Target, a bacterial 3-oxoacyl-[acyl-carrier-protein] reductase: MWVDLHRKVALVTGASRGIGRAIARALAGAGAAVAVNYKESESAAKETIREIEERGGTAVLWQADVRDGEAVRAMVEGIVDRFGRLDILVNNAGIIRDALLLQMPEDDWEAVLATNLIGVYRCAKAAAKYMMLQKWGRIISISSVAAWRGNRGQCHYAAAKGGVNAFTRALAAELAPKGITVNAIAPGLIVTDMTRGLLPFAEGVIRDRIAMRRAGTPEDVAPLAVFLASEQAAYITGQVITVDGGMF

Starting binder, a 68-residue minibinder: MEEVLEYFRRLIPQFGIPEENAREVMEGIEKAVKKLAEKGLDDDEIITEVNAYWSFFSEQFAIDGKYR

Structure prediction before any mutation:
Amino acid sequence: MWVDLHRKVALVTGASRGIGRAIARALAGAGAAVAVNYKESESAAKETIREIEERGGTAVLWQADVRDGEAVRAMVEGIVDRFGRLDILVNNAGIIRDALLLQMPEDDWEAVLATNLIGVYRCAKAAAKYMMLQKWGRIISISSVAAWRGNRGQCHYAAAKGGVNAFTRALAAELAPKGITVNAIAPGLIVTDMTRGLLPFAEGVIRDRIAMRRAGTPEDVAPLAVFLASEQAAYITGQVITVDGGMF
Amino acid sequence: MEEVLEYFRRLIPQFGIPEENAREVMEGIEKAVKKLAEKGLDDDEIITEVNAYWSFFSEQFAIDGKYR
């Protein structure tokens, strides 16, 4: 049984690069029309659009900072005005601003929580309005194994991603009667070609902590997002699923 | 791009990594930052992309017993 997302409309936040780009491409490849959200990197987001269109998919750009509630509401309304619906929300926009606690600027603490947790809430709230009317929806949030690992320098990031996990469970229970599933994907070490030169500095972690003995790629994550977005995943909700090569 | 590099110059010393290893890491980060900037990523995106890797890198020094 294959995944078919024709006639579905998806929003992927932070889709200009990395995991968000890979998910946007995969959803479009399964037939969805994809809104590619970005904050400031328009040229990178256009590259995501180009990659989708070269394969015959449908994608549009949408600029919005997920920390801005008015911008988020306007984005979702605009997508629905353009396509008539919004079926799939992928909350991928996020930032990482590591610092040990005593060296951590207040602004970095606030920015990480505002983007990684509050932004997820804002996008989910805006999208759920339409998904409830449709009685169909898929909310998929990109969390992290950092919510469990206890990494030095990541108190704020871990707090935000732990909050996403808890938010996912609560919203799933609330929206399940309306035919809406709410899940999270928690990636482990995911590396792109652009950062491959940094792998030697983590070879021991890869060898000793990852059962599969390799870093993952955005393409290791995207298939799960596509499956969770599908009709076949209708009984899967409230879950936080790791994609980490057996690290946890 | 220079603001991104300054962020990492402030981050790396916090972790107590030996100077020779810190220099090597910083050189690797500079190369990654250049590639990401060429792809049109903004400063926040570049920092985030490299930091996704940093959390696992810093554990490597703990495994090797190289924290000061």

The site runs from the target's R17 and K39–S41, across its G94–L100 loop, to R149–Q154 and the L189–R209 stretch. Binder helix 3 lies along most of it, with helix 1 near target D98 and L100 and helix 2 against target M194, L198 and F201. All structures and changes in binding here are computed from modelled interfaces, not measured. Each round mutates the template, the best design so far.

Round 1 makes P13E, G28A and F56Y, and scores above the starting design. Y56, in helix 3, keeps the phenylalanine's contacts with target R149, L189 and M247, gives up V205, and adds a hydrogen bond to the L189 backbone. A28 settles against target F201, which glycine only grazed. Position 13 has no steady contact either way. The added methyl and hydroxyl may both help, and all three mutations enter the template.

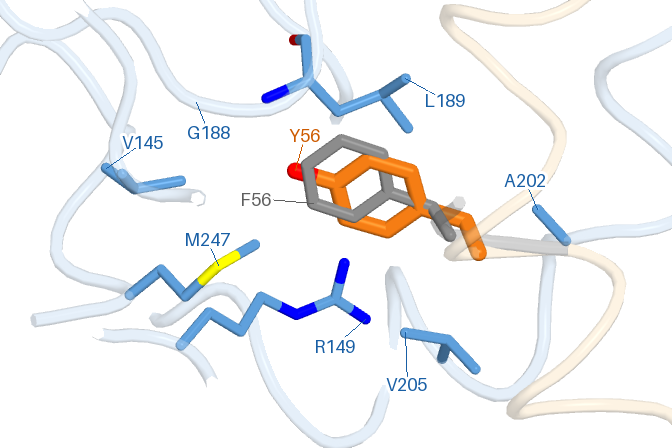
F56Y among target R149, L189, V205 and M247, with the old side chain gray, the new one orange and target residues blue. Each close-up shows one of several predicted models, with close polar atoms joined by dashes; the text follows the consensus of the predictions, so the two can differ.

Round 2, L36V with T48E, scores level with the template, which stays. E48 trades threonine's hydrogen bonds to target I96 and R97 for a salt bridge with target R17, possibly an even exchange. The shorter V36 holds target M194 but no longer reaches T195.

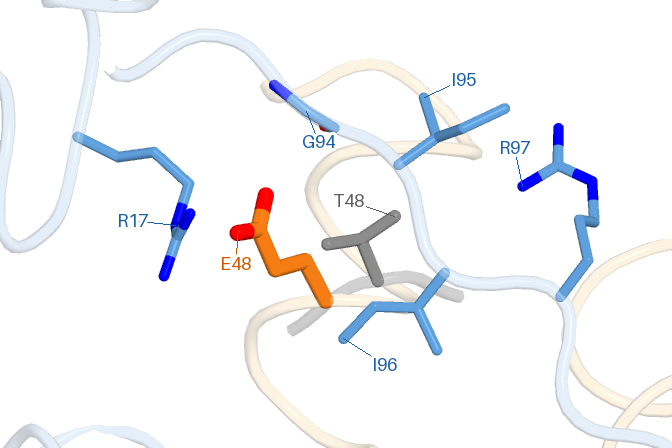
T48E beside target R17, I95, I96 and R97.

E49Y and A52E, in round 3, score below the template. Y49 lies against target R17, M194 and T195 but cannot keep glutamate's salt bridge to R17. E52 takes over that bridge, from a position where alanine just brushed target I96 and L189. A charge so near these nonpolar residues may be a poor substitute.

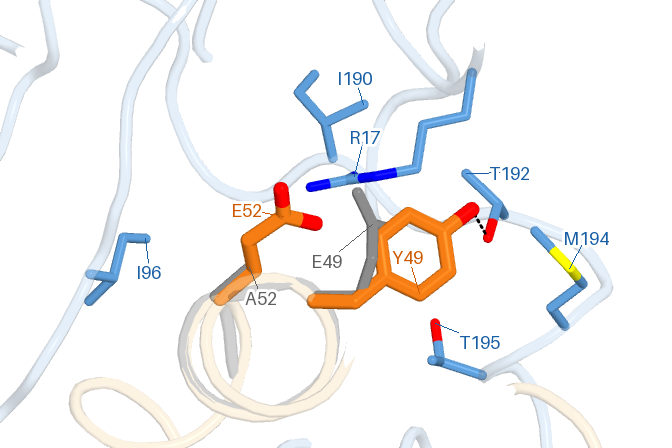
E49Y and A52E with target R17, I96, M194 and T195.

Round 4 combines E24Q, T48I and Y53R, and falls far below the template. Y53 lay among target V191, L198 and L199 and hydrogen-bonded to T195. Arginine bonds to the L199 backbone but loses T195 and L198, and its charge probably suits this greasy patch badly. I48 also forfeits threonine's hydrogen bonds, and Q24 leaves target F201, so the cost may be shared.

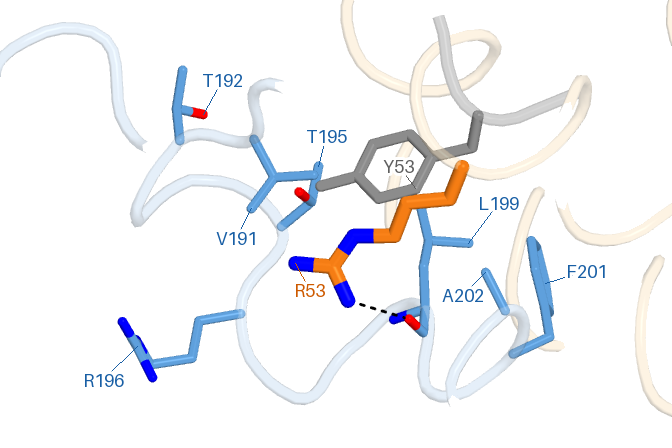
Y53R near target V191, T195, L199 and F201.

With F15S, I29W and N51I, round 5 scores far below the template. Serine leaves the surface of target L100 and R152 that F15 covered. I51 still touches target I96 and D98 but lacks asparagine's hydrogen bond to the I96 backbone. W29 gains contact with target L198 and F201, which evidently does not rescue the combination.

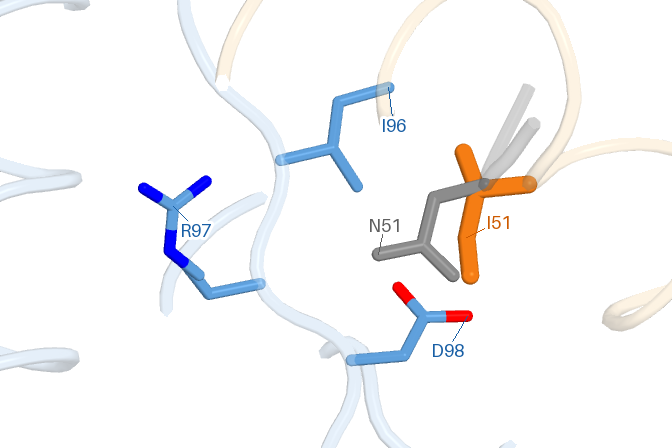
N51I against target I96, R97 and D98.

Round 6 tries N51T and Y53F, and the score is essentially unchanged. T51 stays on target I96 and D98 without the backbone hydrogen bond. F53 loses the bonds to target T195, and its ring sits against L198, F201 and A202. These hydrogen bonds therefore look dispensable, at least with a compact residue at 51 and a ring at 53. The template is kept.

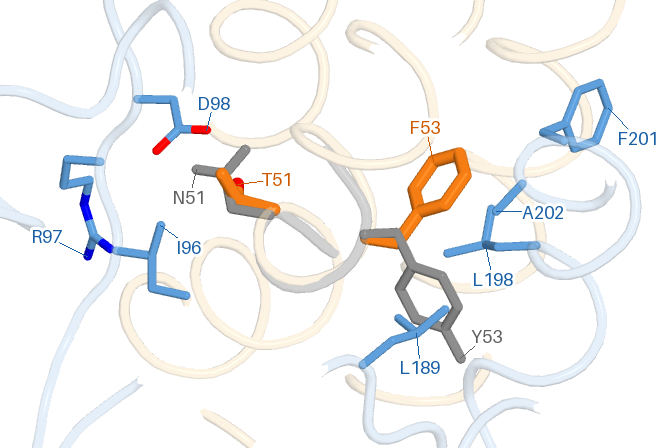
Y53F and N51T with target I96, D98, L198, F201 and A202.

F15W, I29L and T48L leave round 7 about even with the template, and are not retained. W15 covers target L100 and R152 as before and adds G153, while L29 firms up a faint contact with target L198. L48 exchanges hydrogen bonds for a nonpolar fit along target G94–I96. Position 48 can apparently do without a hydroxyl, which points toward the other mutations in round 4.

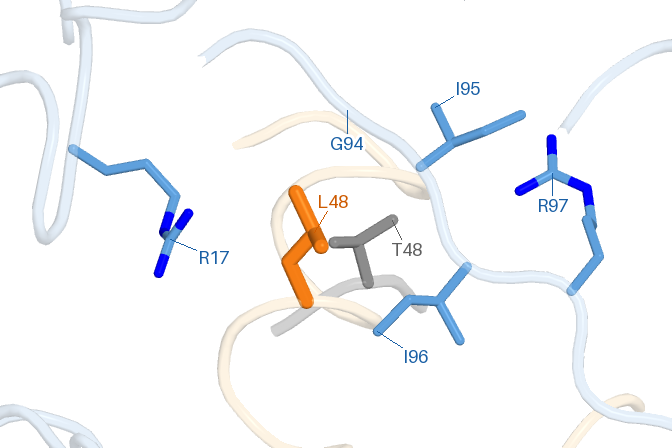
T48L alongside target G94, I95 and I96.

Round 8 introduces A52T and S55P, and scores above the template. T52 lightly touches target I190 and V191 as well as I96 and L189. P55 stays against target N151 but loses serine's hydrogen bonds to it and to R149. Nearby, binder Q60 gains target F201 and A202, while Y56 loses its bond to the L189 backbone. The contacts do not clearly explain the gain, though proline may reshape helix 3. Both mutations join the template.

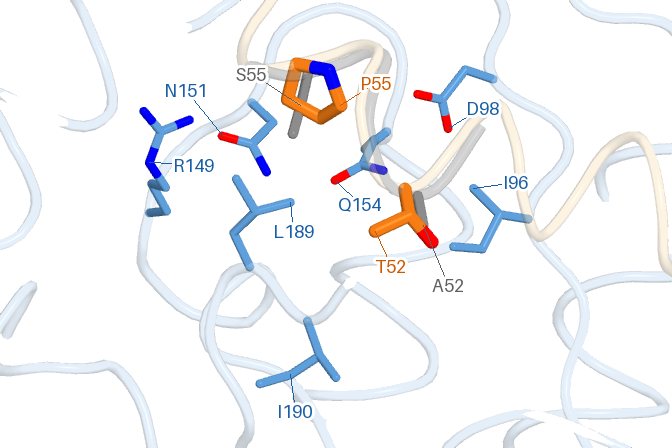
S55P and A52T with target I96, R149, N151, L189 and I190.

In round 9, L11I, L41M and P55L score far below the updated template. I11 still meets target D98, M41 keeps target R17 and adds M194, and L55 still meets target N151. Those contacts explain little. Further along helix 3, Y56 loses target R149, and F57 and Q60 lose A202, so replacing proline may change how the helix sits.

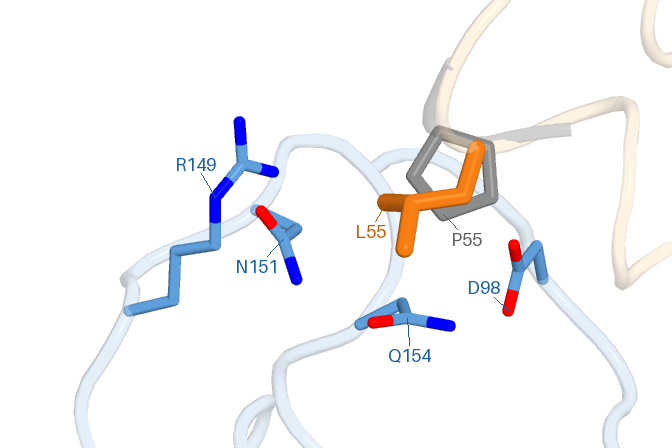
P55L near target R149, N151 and Q154.

Round 10, Q14R with N51S, scores on a par with the template and is set aside. R14 keeps target Q103 but drops glutamine's hydrogen bond to the L100 backbone. S51 touches only target I96, with no hydrogen bond. Again, a small polar residue seems sufficient at 51.

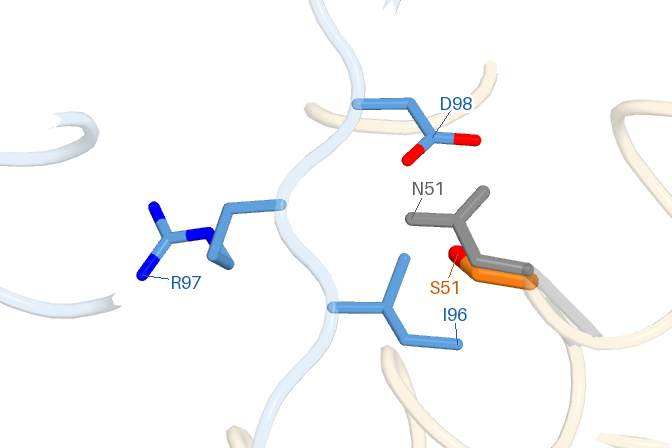
N51S next to target I96, R97 and D98.

G40Q and N51R put round 11 far below the template. R51 swaps the bond to the target I96 backbone for a salt bridge with D98. In the loop before helix 3, Q40 bonds to target S43 in place of glycine's backbone bond to S41. Position 51 may lack room for arginine, since serine and threonine were tolerated, or the loop may need glycine's flexibility.

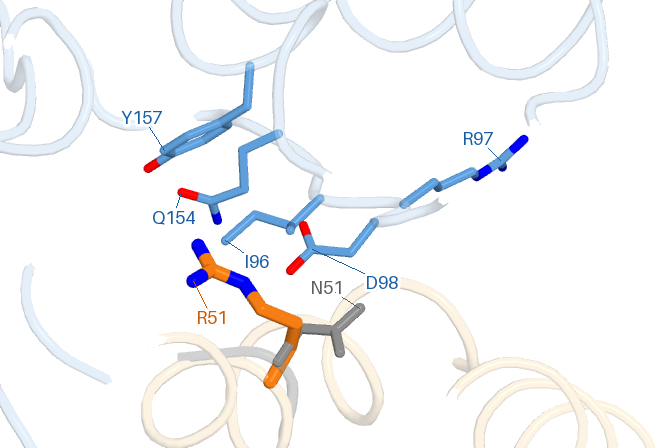
N51R with target I96, D98 and Q154.

Round 12 makes A32V, D44E and Y53H, with no appreciable change in score or replacement of the template. H53 keeps target V191 and L198 and a hydrogen bond to T195, supporting a preference for a ring here. E44 preserves the salt bridge to target K39 and adds I95. V32 extends from target L198 to T195.

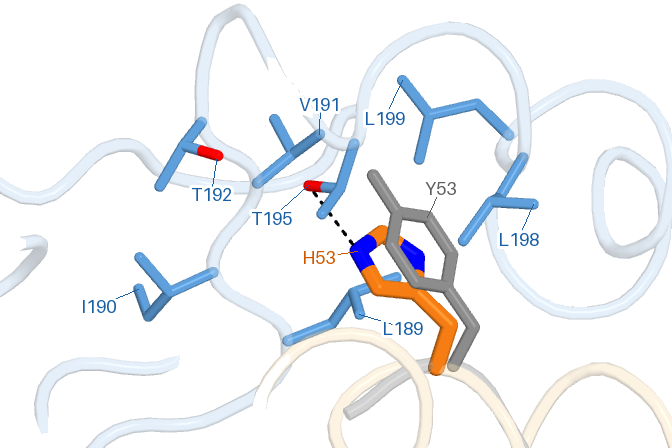
Y53H among target V191, T195, L198 and L199.

L11K and T48M, in round 13, roughly tie with the template, which stands. K11 rests on target D98 as leucine did, forming no salt bridge despite the opposite charges. M48 lies along target G94–I96 without threonine's backbone hydrogen bond, another sign that this position accepts varied chemistry.

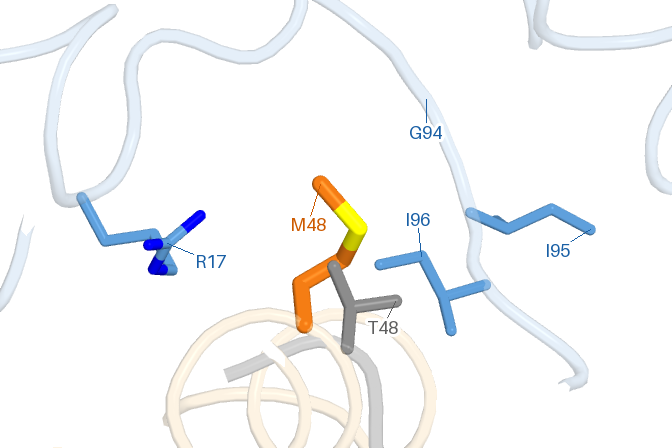
T48M beside target G94, I95 and I96.

Round 14 reverses two charges with E24K and E45K, and scores about the same as the template. K24 still lies on target F201, presumably through its aliphatic stem. K45 gives up glutamate's hydrogen bonds to target S16 and S41 and its contact with R17. Binder D42 and E49 gain hydrogen bonds to target S41 and T192, which may compensate. Neither mutation is kept.

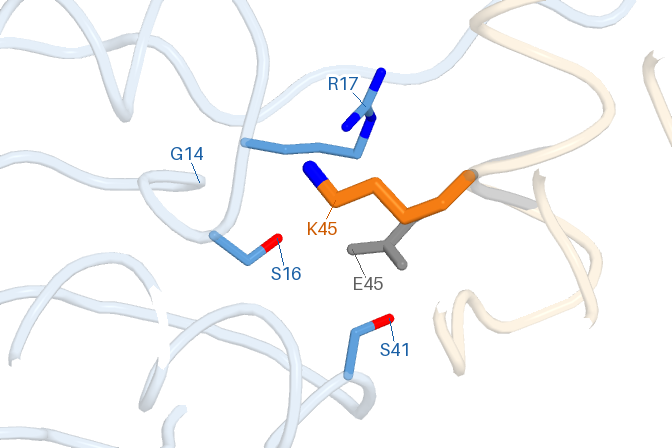
E45K near target S16, R17 and S41.

For D44S and Q60M, in round 15, the score is below the template's. S44 hydrogen-bonds to target R97 but loses the salt bridge to target K39. M60 still touches target G204 and V205, but cannot bond to their backbone as glutamine's amide did, and it leaves F201 and A202. Either polar loss could account for the drop.

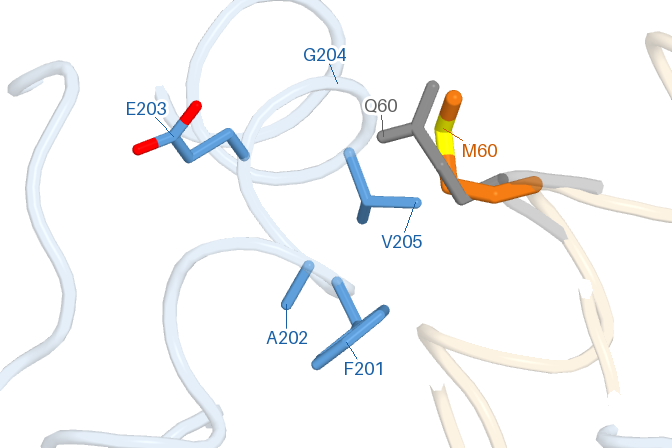
Q60M with target F201, A202, G204 and V205.

Round 16 brings together L11I, L36I and D42N, and scores below the template. N42 replaces a like-charge approach to target E40 with a hydrogen bond, which looks favorable. However, its backbone bond to target S41 goes, as does binder D44's salt bridge to target K39. I36 loses target T195, as the tolerated valine did. I11 keeps target D98, though both designs carrying it have fallen back.

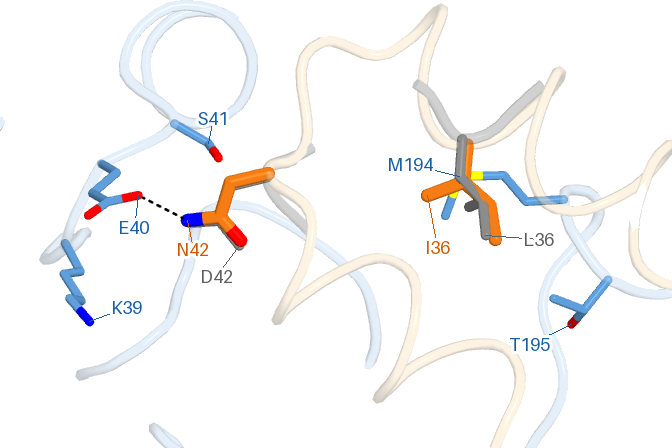
D42N and L36I with target K39, E40, S41, M194 and T195.

Round 17, with G40K, I47K and Y56N, comes in below the template. N56 hydrogen-bonds to target R149 but no longer reaches L189 and M247, probably leaving the ring's space underfilled. K47 loses isoleucine's contact with target R97, a residue of like charge to lysine. K40 retains the backbone bond to target S41.

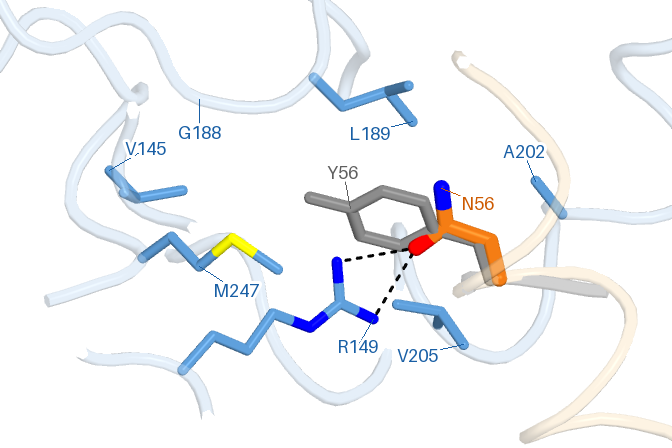
Y56N among target R149, L189, A202, V205 and M247.

A32I and G40Y, in round 18, score below the template. I32 touches target T195 and L198, as valine did, while Y40 keeps the backbone bond to target S41 and adds S43. Binder L36, V50 and Q60 lose target T195, L198 and F201, respectively. Extra bulk at 32 may be responsible, but every replacement of G40 has also come in a lower-scoring design.

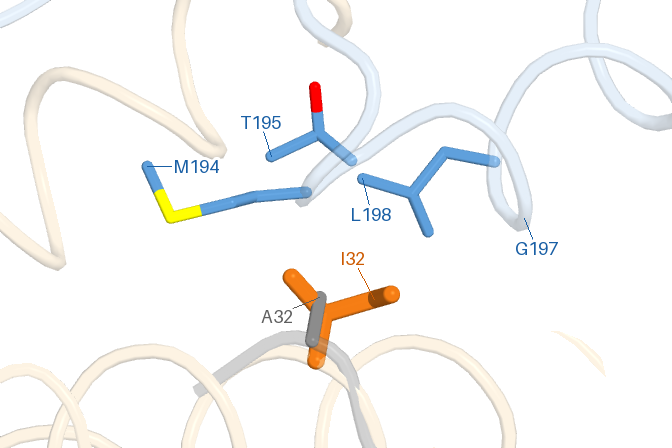
A32I next to target M194, T195 and L198.

The best design is the round 8 template, carrying P13E, G28A, A52T, S55P and F56Y. It scores above the start, and its interface is predicted with confidence.

Final binder: MEEVLEYFRRLIEQFGIPEENAREVMEAIEKAVKKLAEKGLDDDEIITEVNTYWPYFSEQFAIDGKYR

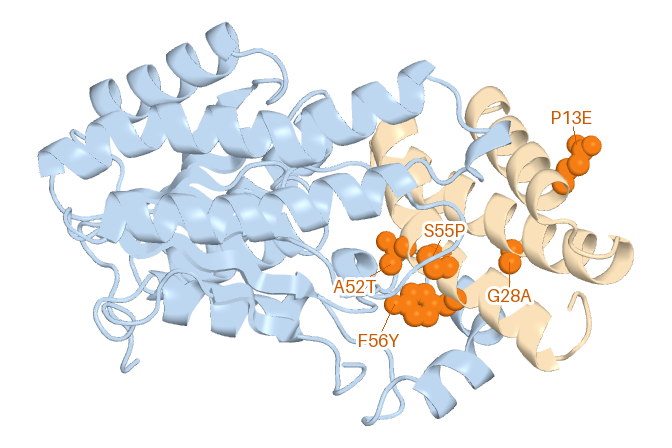
The final complex, with the target pale blue, the binder pale orange and side chains that differ from the start as orange spheres.

Because the mutations came in groups, what this target wants is inferred. The predictions favor aromatic rings on binder helix 3: tyrosine at 56 against target R149, L189 and M247, and tyrosine, phenylalanine or histidine at 53 by target L198. Binder F57, A28 and a small residue at 32 help cover target L198 and F201, while a ring at 15 covers L100 and R152. T52 and P55 are favored as a pair.

Among polar contacts, the predictions favor acids at binder 44 and 49, facing target K39 and R17, and glutamine at 60 for the target G204–V205 backbone. Binder E59 pairs with target R149 and R209, though it was never varied. Position 51 suits a small polar side chain, and 40 is best left as glycine. Positions 14, 45 and 48 appear more forgiving.

The predictions argue against arginine at binder 53, isoleucine or arginine at 51, leucine at 55, glutamate at 52, and shrinking the rings at 15 or 56. A new salt bridge or hydrogen bond does not by itself promise tighter predicted binding.